# A nanobody against a DUF1858 domain

The surface this nanobody covers is a mix of helix and loop: a helical stretch with acidic and hydrophobic side chains, beside a loop bearing proline and phenylalanine. It belongs to a DUF1858 domain-containing protein from Chloroflexota.

Target: MKDEIVAHSLPTSDMTVAEVLEYWPETVSVFQDFKTACVGCVMAPFDTMSDVARIYQLELSEIIEALHRAVKMADQDGGPATD

Starting nanobody: QVQLVESGGGLVQAGGSLRLSCAASGYTSGIIAMGWYRQAPGKERELVAGITIAVGMTYYADSVKGRFTISRDNAKNTVYLQMNSLKPEDTAVYYCAALSLGYGRTTYWGQGTQVTVSS

Predicted complex (target, then binder):
């Protein structure tokens, strides 16, 4: 168990499904929603967000925005921004 | 480095069951996902099942949904693939894979274990 070298504030398109869930577990519902809504879509842990969008002809920006909304909603539950 | 060792393969009749195991050793604290791929003769390797370590989200290929179950133990170093209702088309070499975030994103592979389903 060692320090994470890179800290990310929001999910990016080059992150894998597994990375996004590792850093932001609250995003699990986004992936479950895509799996339910997109017949035949595969949210394999080893694929990047870009891979998912390319393979299934989804709008990458929509995927990223949904992830960002989930992260930002969890931050709003985290209490005051002071100190 | 991560080492992955598969076990549990073998010969089984159609309709039967097998349970594959994959034990990870070495630098395992960086592993964020594990899964099973398979490759039949003359075919490309395909992802069969996967699981993320942080939240335990699972993935299954359509061809195995309802028949195969991926799980992991409490230690997070071993994953299992329970294969029920096996069909001849499930015959393949099954490979364990682990995604790690050590120095950069790296995928580690096991040596493979043969699963043969006879009709």
């Amino acid at each position: 168990m060692k320090d994470e070298i890179v800290a990310h504030s929001l999910p990016t398109s080059d992150m894998t499904v597994a990375e996004v869930l590792e850093y932001w577990p609250e995003t699990v519902s986004v992936f479950q929603d895509f799996k339910t809504a997109c017949v035949g879509c595969v949210m394999a842990p080893f694929d990047t967000m870009s891979d998912v969008a390319r393979i299934y002809q989804l709008e990458l920006s929509e995927i990223i925005e949904a992830l960002h909304r989930a992260v930002k909603m969890a931050d709003q539950d985290g209490g005051p921004a002071t100190d | 480095q991560v080492q992955l060792v598969e076990s549990g393969g073998g010969l089984v009749q159609a309709g039967g069951s097998l349970r594959l195991s994959c034990a990870a050793s070495g630098y395992t604290s960086g592993i964020i996902a594990m899964g099973w791929y398979r490759q039949a003769p003359g075919k490309e390797r395909e992802l069969v099942a996967g699981i993320t370590i942080a939240v335990g989200m699972t993935y299954y290929a359509d061809s195995v949904k309802g028949r195969f179950t991926i799980s992991r133990d409490n230690a997070k170093n071993t994953v299992y693939l329970q294969m029920n209702s096996l069909k001849p088309e499930d015959t393949a070499v099954y490979y364990c894979a682990a995604l790690s975030l050590g120095y950069g994103r790296t995928t580690y592979w096991g040596q493979g274990t043969q699963v043969t389903v006879s009709s």

All structures and binding outcomes here are computed, and none has been tested experimentally. Numbering runs sequentially along each chain, without an antibody scheme. Substitutions are always in the nanobody, and each mutant is compared with the parent, the best design so far.

## A54R + Y103R

Q: What do arginines in CDR2 and CDR3 do?

A: A54R + Y103R is predicted to bind more tightly and becomes the parent. A54 only rests against target E22, whereas R54 also hydrogen-bonds to its backbone and reaches target P25. Position 103 has no lasting contact either way, so R54 is the likelier contributor.

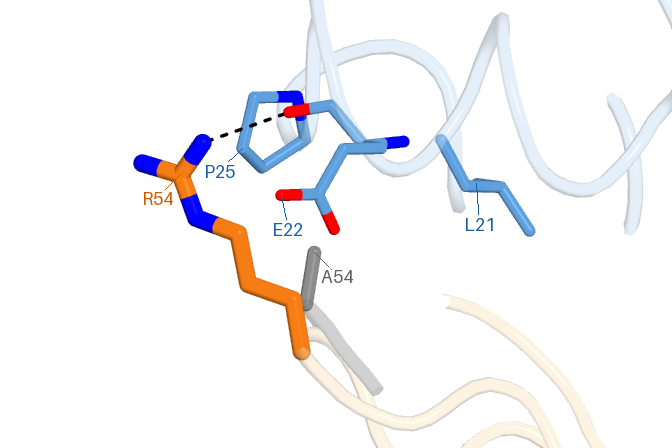
A54R beside target L21, E22 and P25, with the old side chain gray, the new one orange and the target blue. Only one of the repeated predictions is pictured each time, with dashes for its possible hydrogen bonds; a bond that most other predictions lack is treated as absent in the text.

## T52N + V55A + L101F

Q: What follows from changing CDR2 and CDR3 together?

A: Predicted affinity falls sharply with T52N + V55A + L101F, and the model cannot place the mutant reliably. In the parent, T52 meets target A18, L21 and P45, V55 meets L21, P25 and V28, and L101 meets E19 and Y23. A more polar 52 and smaller 55 may weaken hydrophobic packing.

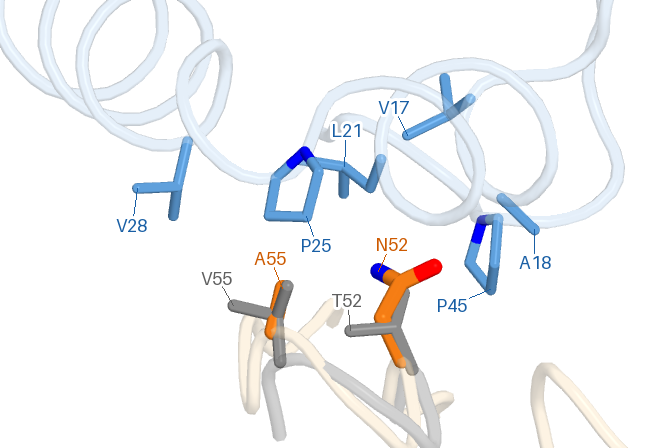
T52N and V55A near target A18, L21, P25 and P45.

## A33P + R54K

Q: How about proline in CDR1 and lysine in CDR2?

A: A33P + R54K is much less likely to bind, by the model, and its pose is uncertain. A33 only grazes target A18, P45 and F46. Proline may distort that backbone, or lysine may miss arginine's hydrogen bond to target E22.

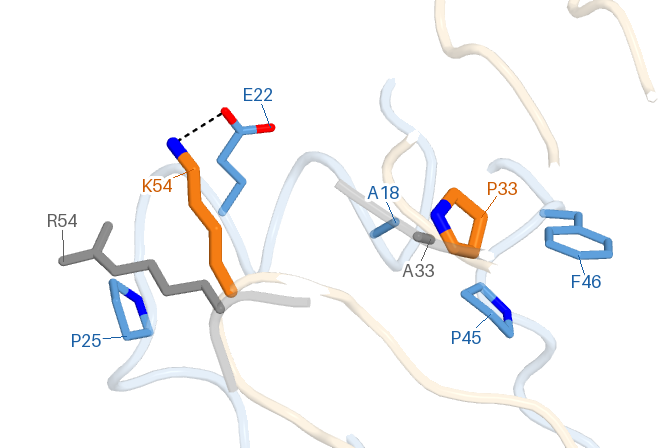
R54K and A33P with target E22, P25, P45 and F46.

## Y59W + L99V

Q: What if CDR2 gains bulk and CDR3 loses some?

A: Y59W + L99V is predicted to bind more weakly, with no dependable pose. The parent's Y59 lies against target V42 and P45, and L99 against T16 and F46. Tryptophan could crowd the target loop, while valine could fall short.

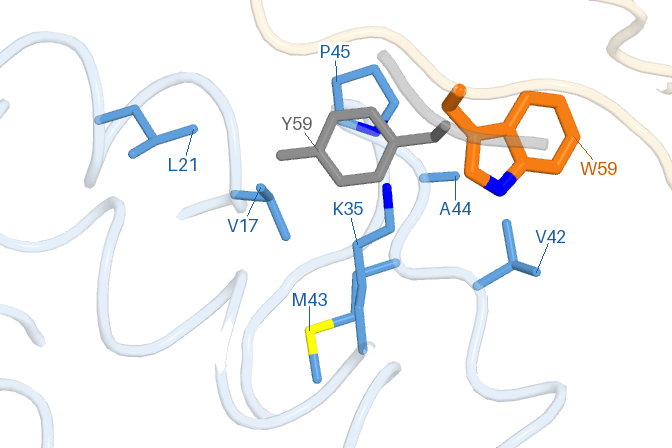
Y59W near target V42, M43 and P45.

## I32N + L99Y + L101R

Q: What do more polar residues in CDR1 and CDR3 do?

A: I32N + L99Y + L101R is predicted to be harmful, and no clear binding mode emerges. I32 ordinarily sits against target A18, E19 and E22, with L101 also on E19. Despite their charge, glutamates have carbon stems that may favor such nonpolar neighbors.

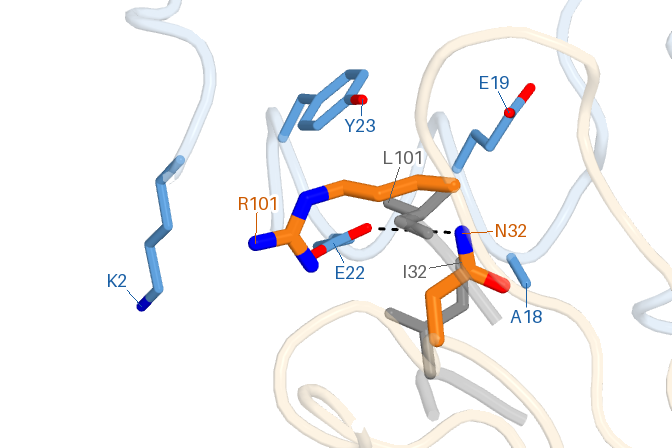
I32N and L101R near target A18, E19, E22 and Y23.

## T52I + Y59L

Q: How do aliphatic replacements fare in CDR2?

A: Predicted affinity rises with T52I + Y59L, the new parent. I52 keeps threonine's partners, target A18, L21 and P45, and shedding the hydroxyl plausibly suits that nonpolar patch. L59 holds target P45 and trades V42 for K35 and M43.

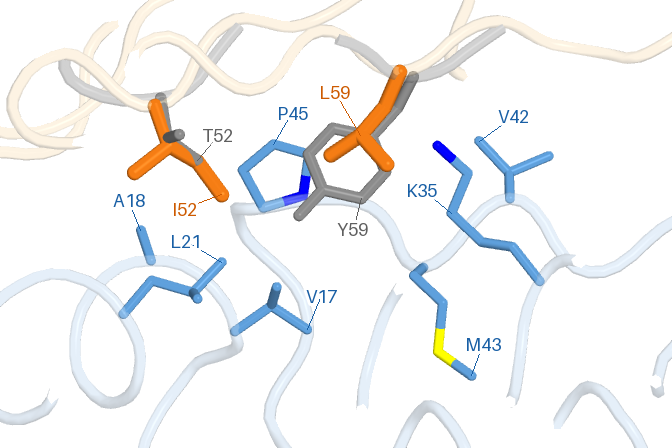
Y59L and T52I among target A18, L21, K35, M43 and P45.

## I52L + R105K

Q: Do conservative swaps in CDR2 and CDR3 matter?

A: I52L + R105K is less likely to bind, by the model. K105 preserves arginine's salt bridge to target E19 and hydrogen bond to the D14 backbone. L52 loses target P45, suggesting that shape matters here, though several other contacts shift too.

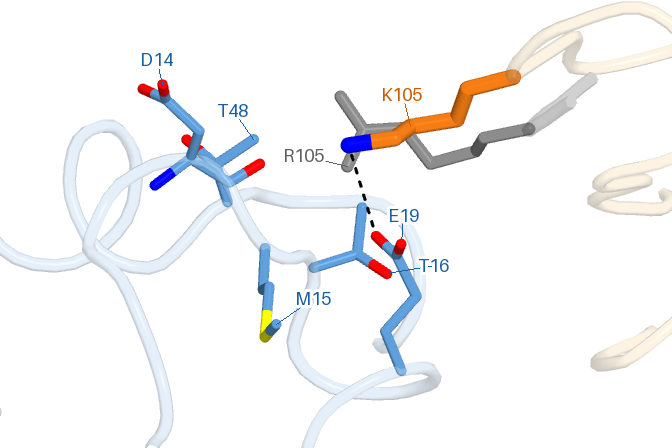
R105K beside target D14, T16 and E19.

## G50F + A97L

Q: What happens when small residues in CDR2 and CDR3 grow?

A: G50F + A97L is predicted to bind far more weakly. F50 presses on target P45, which glycine only brushes, but L97 loses alanine's contact with target F46, and nanobody L99 leaves T16. There may be little room for bulk around this target loop.

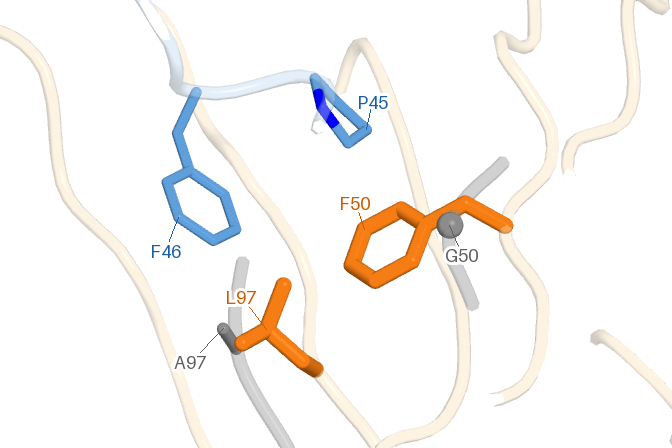
G50F and A97L facing target P45 and F46.

## G35P + V55P

Q: What do prolines do in CDR1 and CDR2?

A: G35P + V55P is predicted to be very harmful, leaving the pose unresolved. In the parent, G35 skims target F46 and V55 covers P25 and V28. Proline restricts the backbone and removes its amide hydrogen, which could disturb either site.

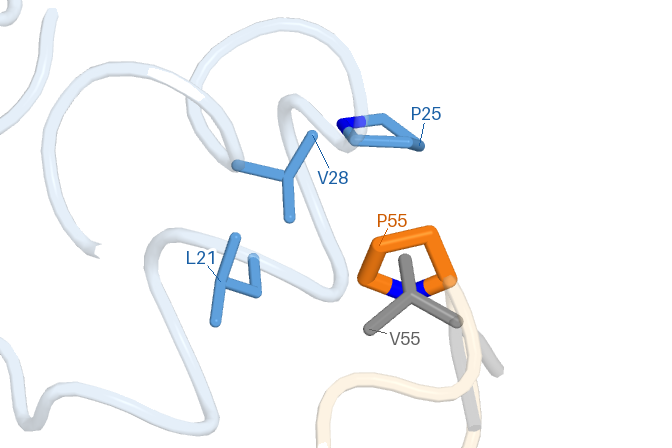
V55P near target L21, P25 and V28.

## I52M + L59T + R105E

Q: What about CDR2 changes with a charge reversal in CDR3?

A: Predicted affinity drops for I52M + L59T + R105E. M52 adds target V17, but T59 retains only glancing contacts. E105 loses the hydrogen bond to target D14 and faces E19 with a like charge, a probable source of repulsion.

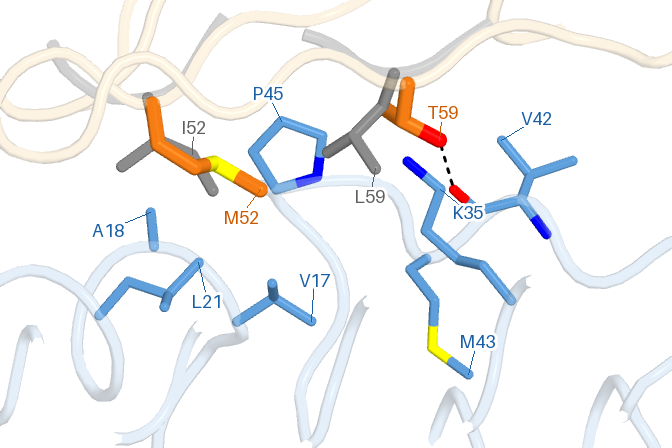
I52M and L59T near target V17, L21, M43 and P45.

## M34D + L59V

Q: How do aspartate in CDR1 and valine in CDR2 fare?

A: M34D + L59V is more likely to bind, by the model, and is carried forward. V59 keeps target M43 and P45 and exchanges K35 for V42, while nanobody V55 and M57 pick up L21. Position 34 remains marginal to the interface, so the compact valine offers the readier explanation.

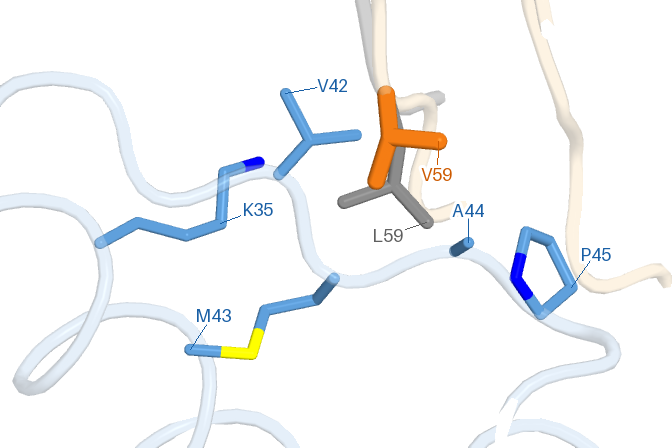
L59V beside target V42, M43 and P45.

## G35V + R54S

Q: What if CDR1 gains a valine and CDR2 a serine?

A: G35V + R54S is predicted to bind more weakly. V35 gains packing against target P45 and F46, but S54 gives up the hydrogen bond to E22 and the contact with P25. Serine is probably too short to replace arginine.

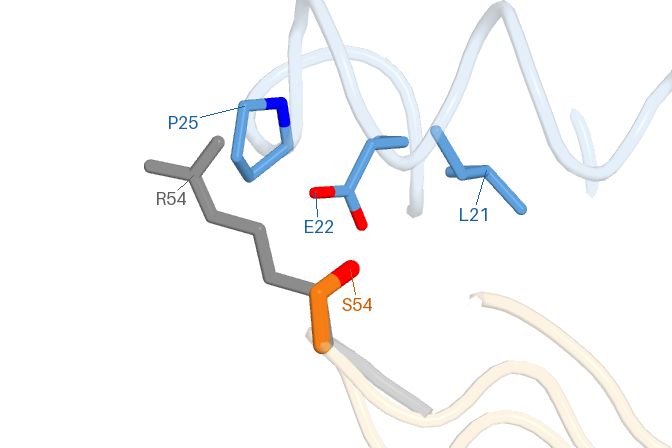
R54S near target L21, E22 and P25.

## V55I + L99D

Q: What do isoleucine in CDR2 and aspartate in CDR3 do?

A: Predicted affinity falls steeply with V55I + L99D. I55 adds target V28, although neighboring CDR2 residues lose packing on E22, F31 and M43. D99 still touches target F46, but replacing leucine with a charge against that ring may be costly.

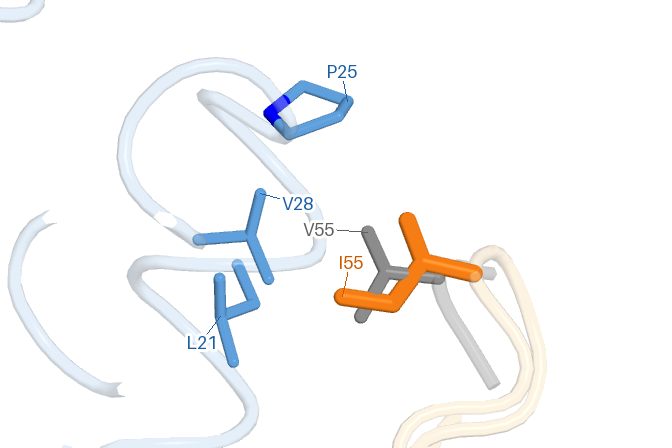
V55I with target L21, P25 and V28.

## I32V + R105F

Q: How about a shorter CDR1 residue and an aromatic in CDR3?

A: I32V + R105F is far less likely to bind, by the model. V32 loses target A18 and E19. F105 lies against target E19 and Y23 but cannot make arginine's salt bridge or hydrogen bond, and nanobody L101 loses its packing there.

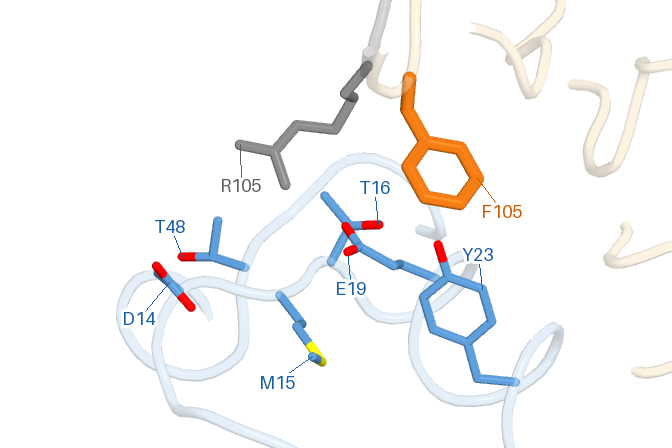
R105F near target D14, E19 and Y23.

## G35D + G104S + T107I

Q: What comes of aspartate in CDR1 with serine and isoleucine in CDR3?

A: G35D + G104S + T107I is predicted to be helpful and becomes the parent. D35 packs against target P45 and F46, I107 offers F46 a more hydrophobic partner than threonine, and position 104 stays out of steady contact. The contacts do not explain why aspartate is tolerated in this nonpolar spot.

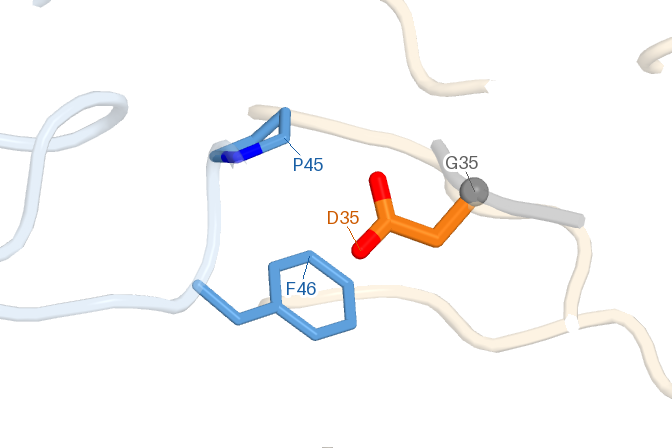
G35D beside target P45 and F46.

## I32L + A97P

Q: What do leucine in CDR1 and proline in CDR3 do?

A: I32L + A97P is predicted to bind much more weakly, and its placement is uncertain. Leucine may fit target A18, E19 and E22 less well than isoleucine, or proline may distort the base of CDR3, where A97 meets target F46.

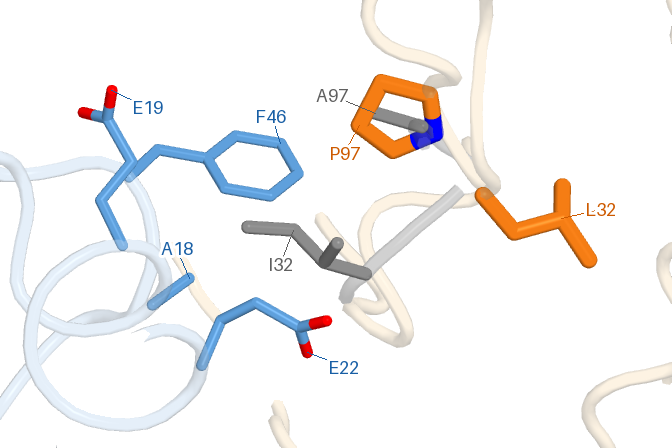
I32L and A97P laid onto the parent's pose, near target A18, E19, E22 and F46.

## I32V + M57Y

Q: How does valine in CDR1 pair with tyrosine in CDR2?

A: I32V + M57Y lowers predicted affinity. Y57 adds target V28 and K35 to methionine's L21 and F31, but nanobody V59 loses M43. V32 again lets go of target A18 and E19, suggesting that isoleucine's extra carbon matters.

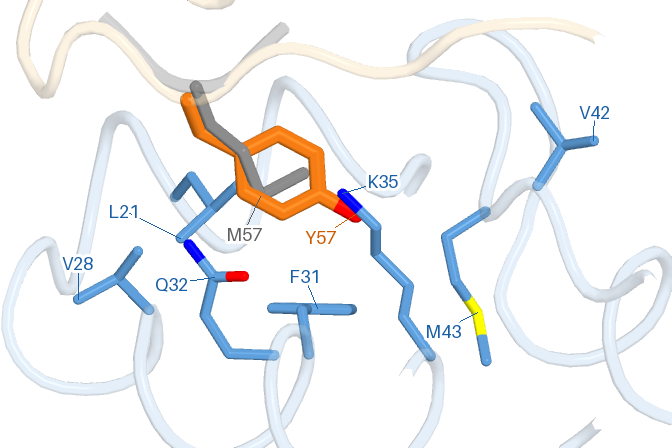
M57Y among target L21, V28, F31 and K35.

## What this target wants

The best design carries M34D + G35D + T52I + A54R + Y59V + Y103R + G104S + T107I. It has a confidently modelled interface and is predicted to bind far more tightly than the start.

Final nanobody: QVQLVESGGGLVQAGGSLRLSCAASGYTSGIIADDWYRQAPGKERELVAGIIIRVGMTVYADSVKGRFTISRDNAKNTVYLQMNSLKPEDTAVYYCAALSLGRSRTIYWGQGTQVTVSS

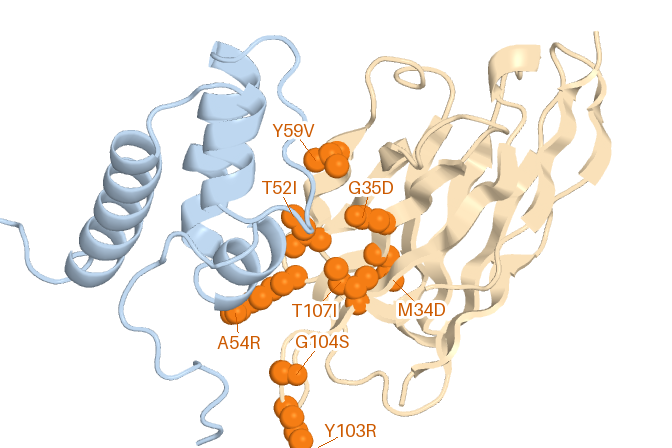
The final complex, with the target pale blue, the nanobody pale orange and changed side chains as orange spheres.

Because substitutions come in groups, individual preferences are inferences. The predictions favor well-fitted hydrophobic side chains: I32 on target A18, E19 and E22, I52 between L21 and P45, V55 and M57 around L21, and compact V59 on V42, M43 and P45. Target F46 is best served by small A97 alongside L99 and I107, with D35 tolerated nearby.

They also favor arginines at the edges: R54 bonding to the backbone of target E22, and R105 engaging target D14 and E19. They disfavor new prolines, added bulk at 50 and 97, shortening I32, polar replacements for L99 and a negative charge facing target E19.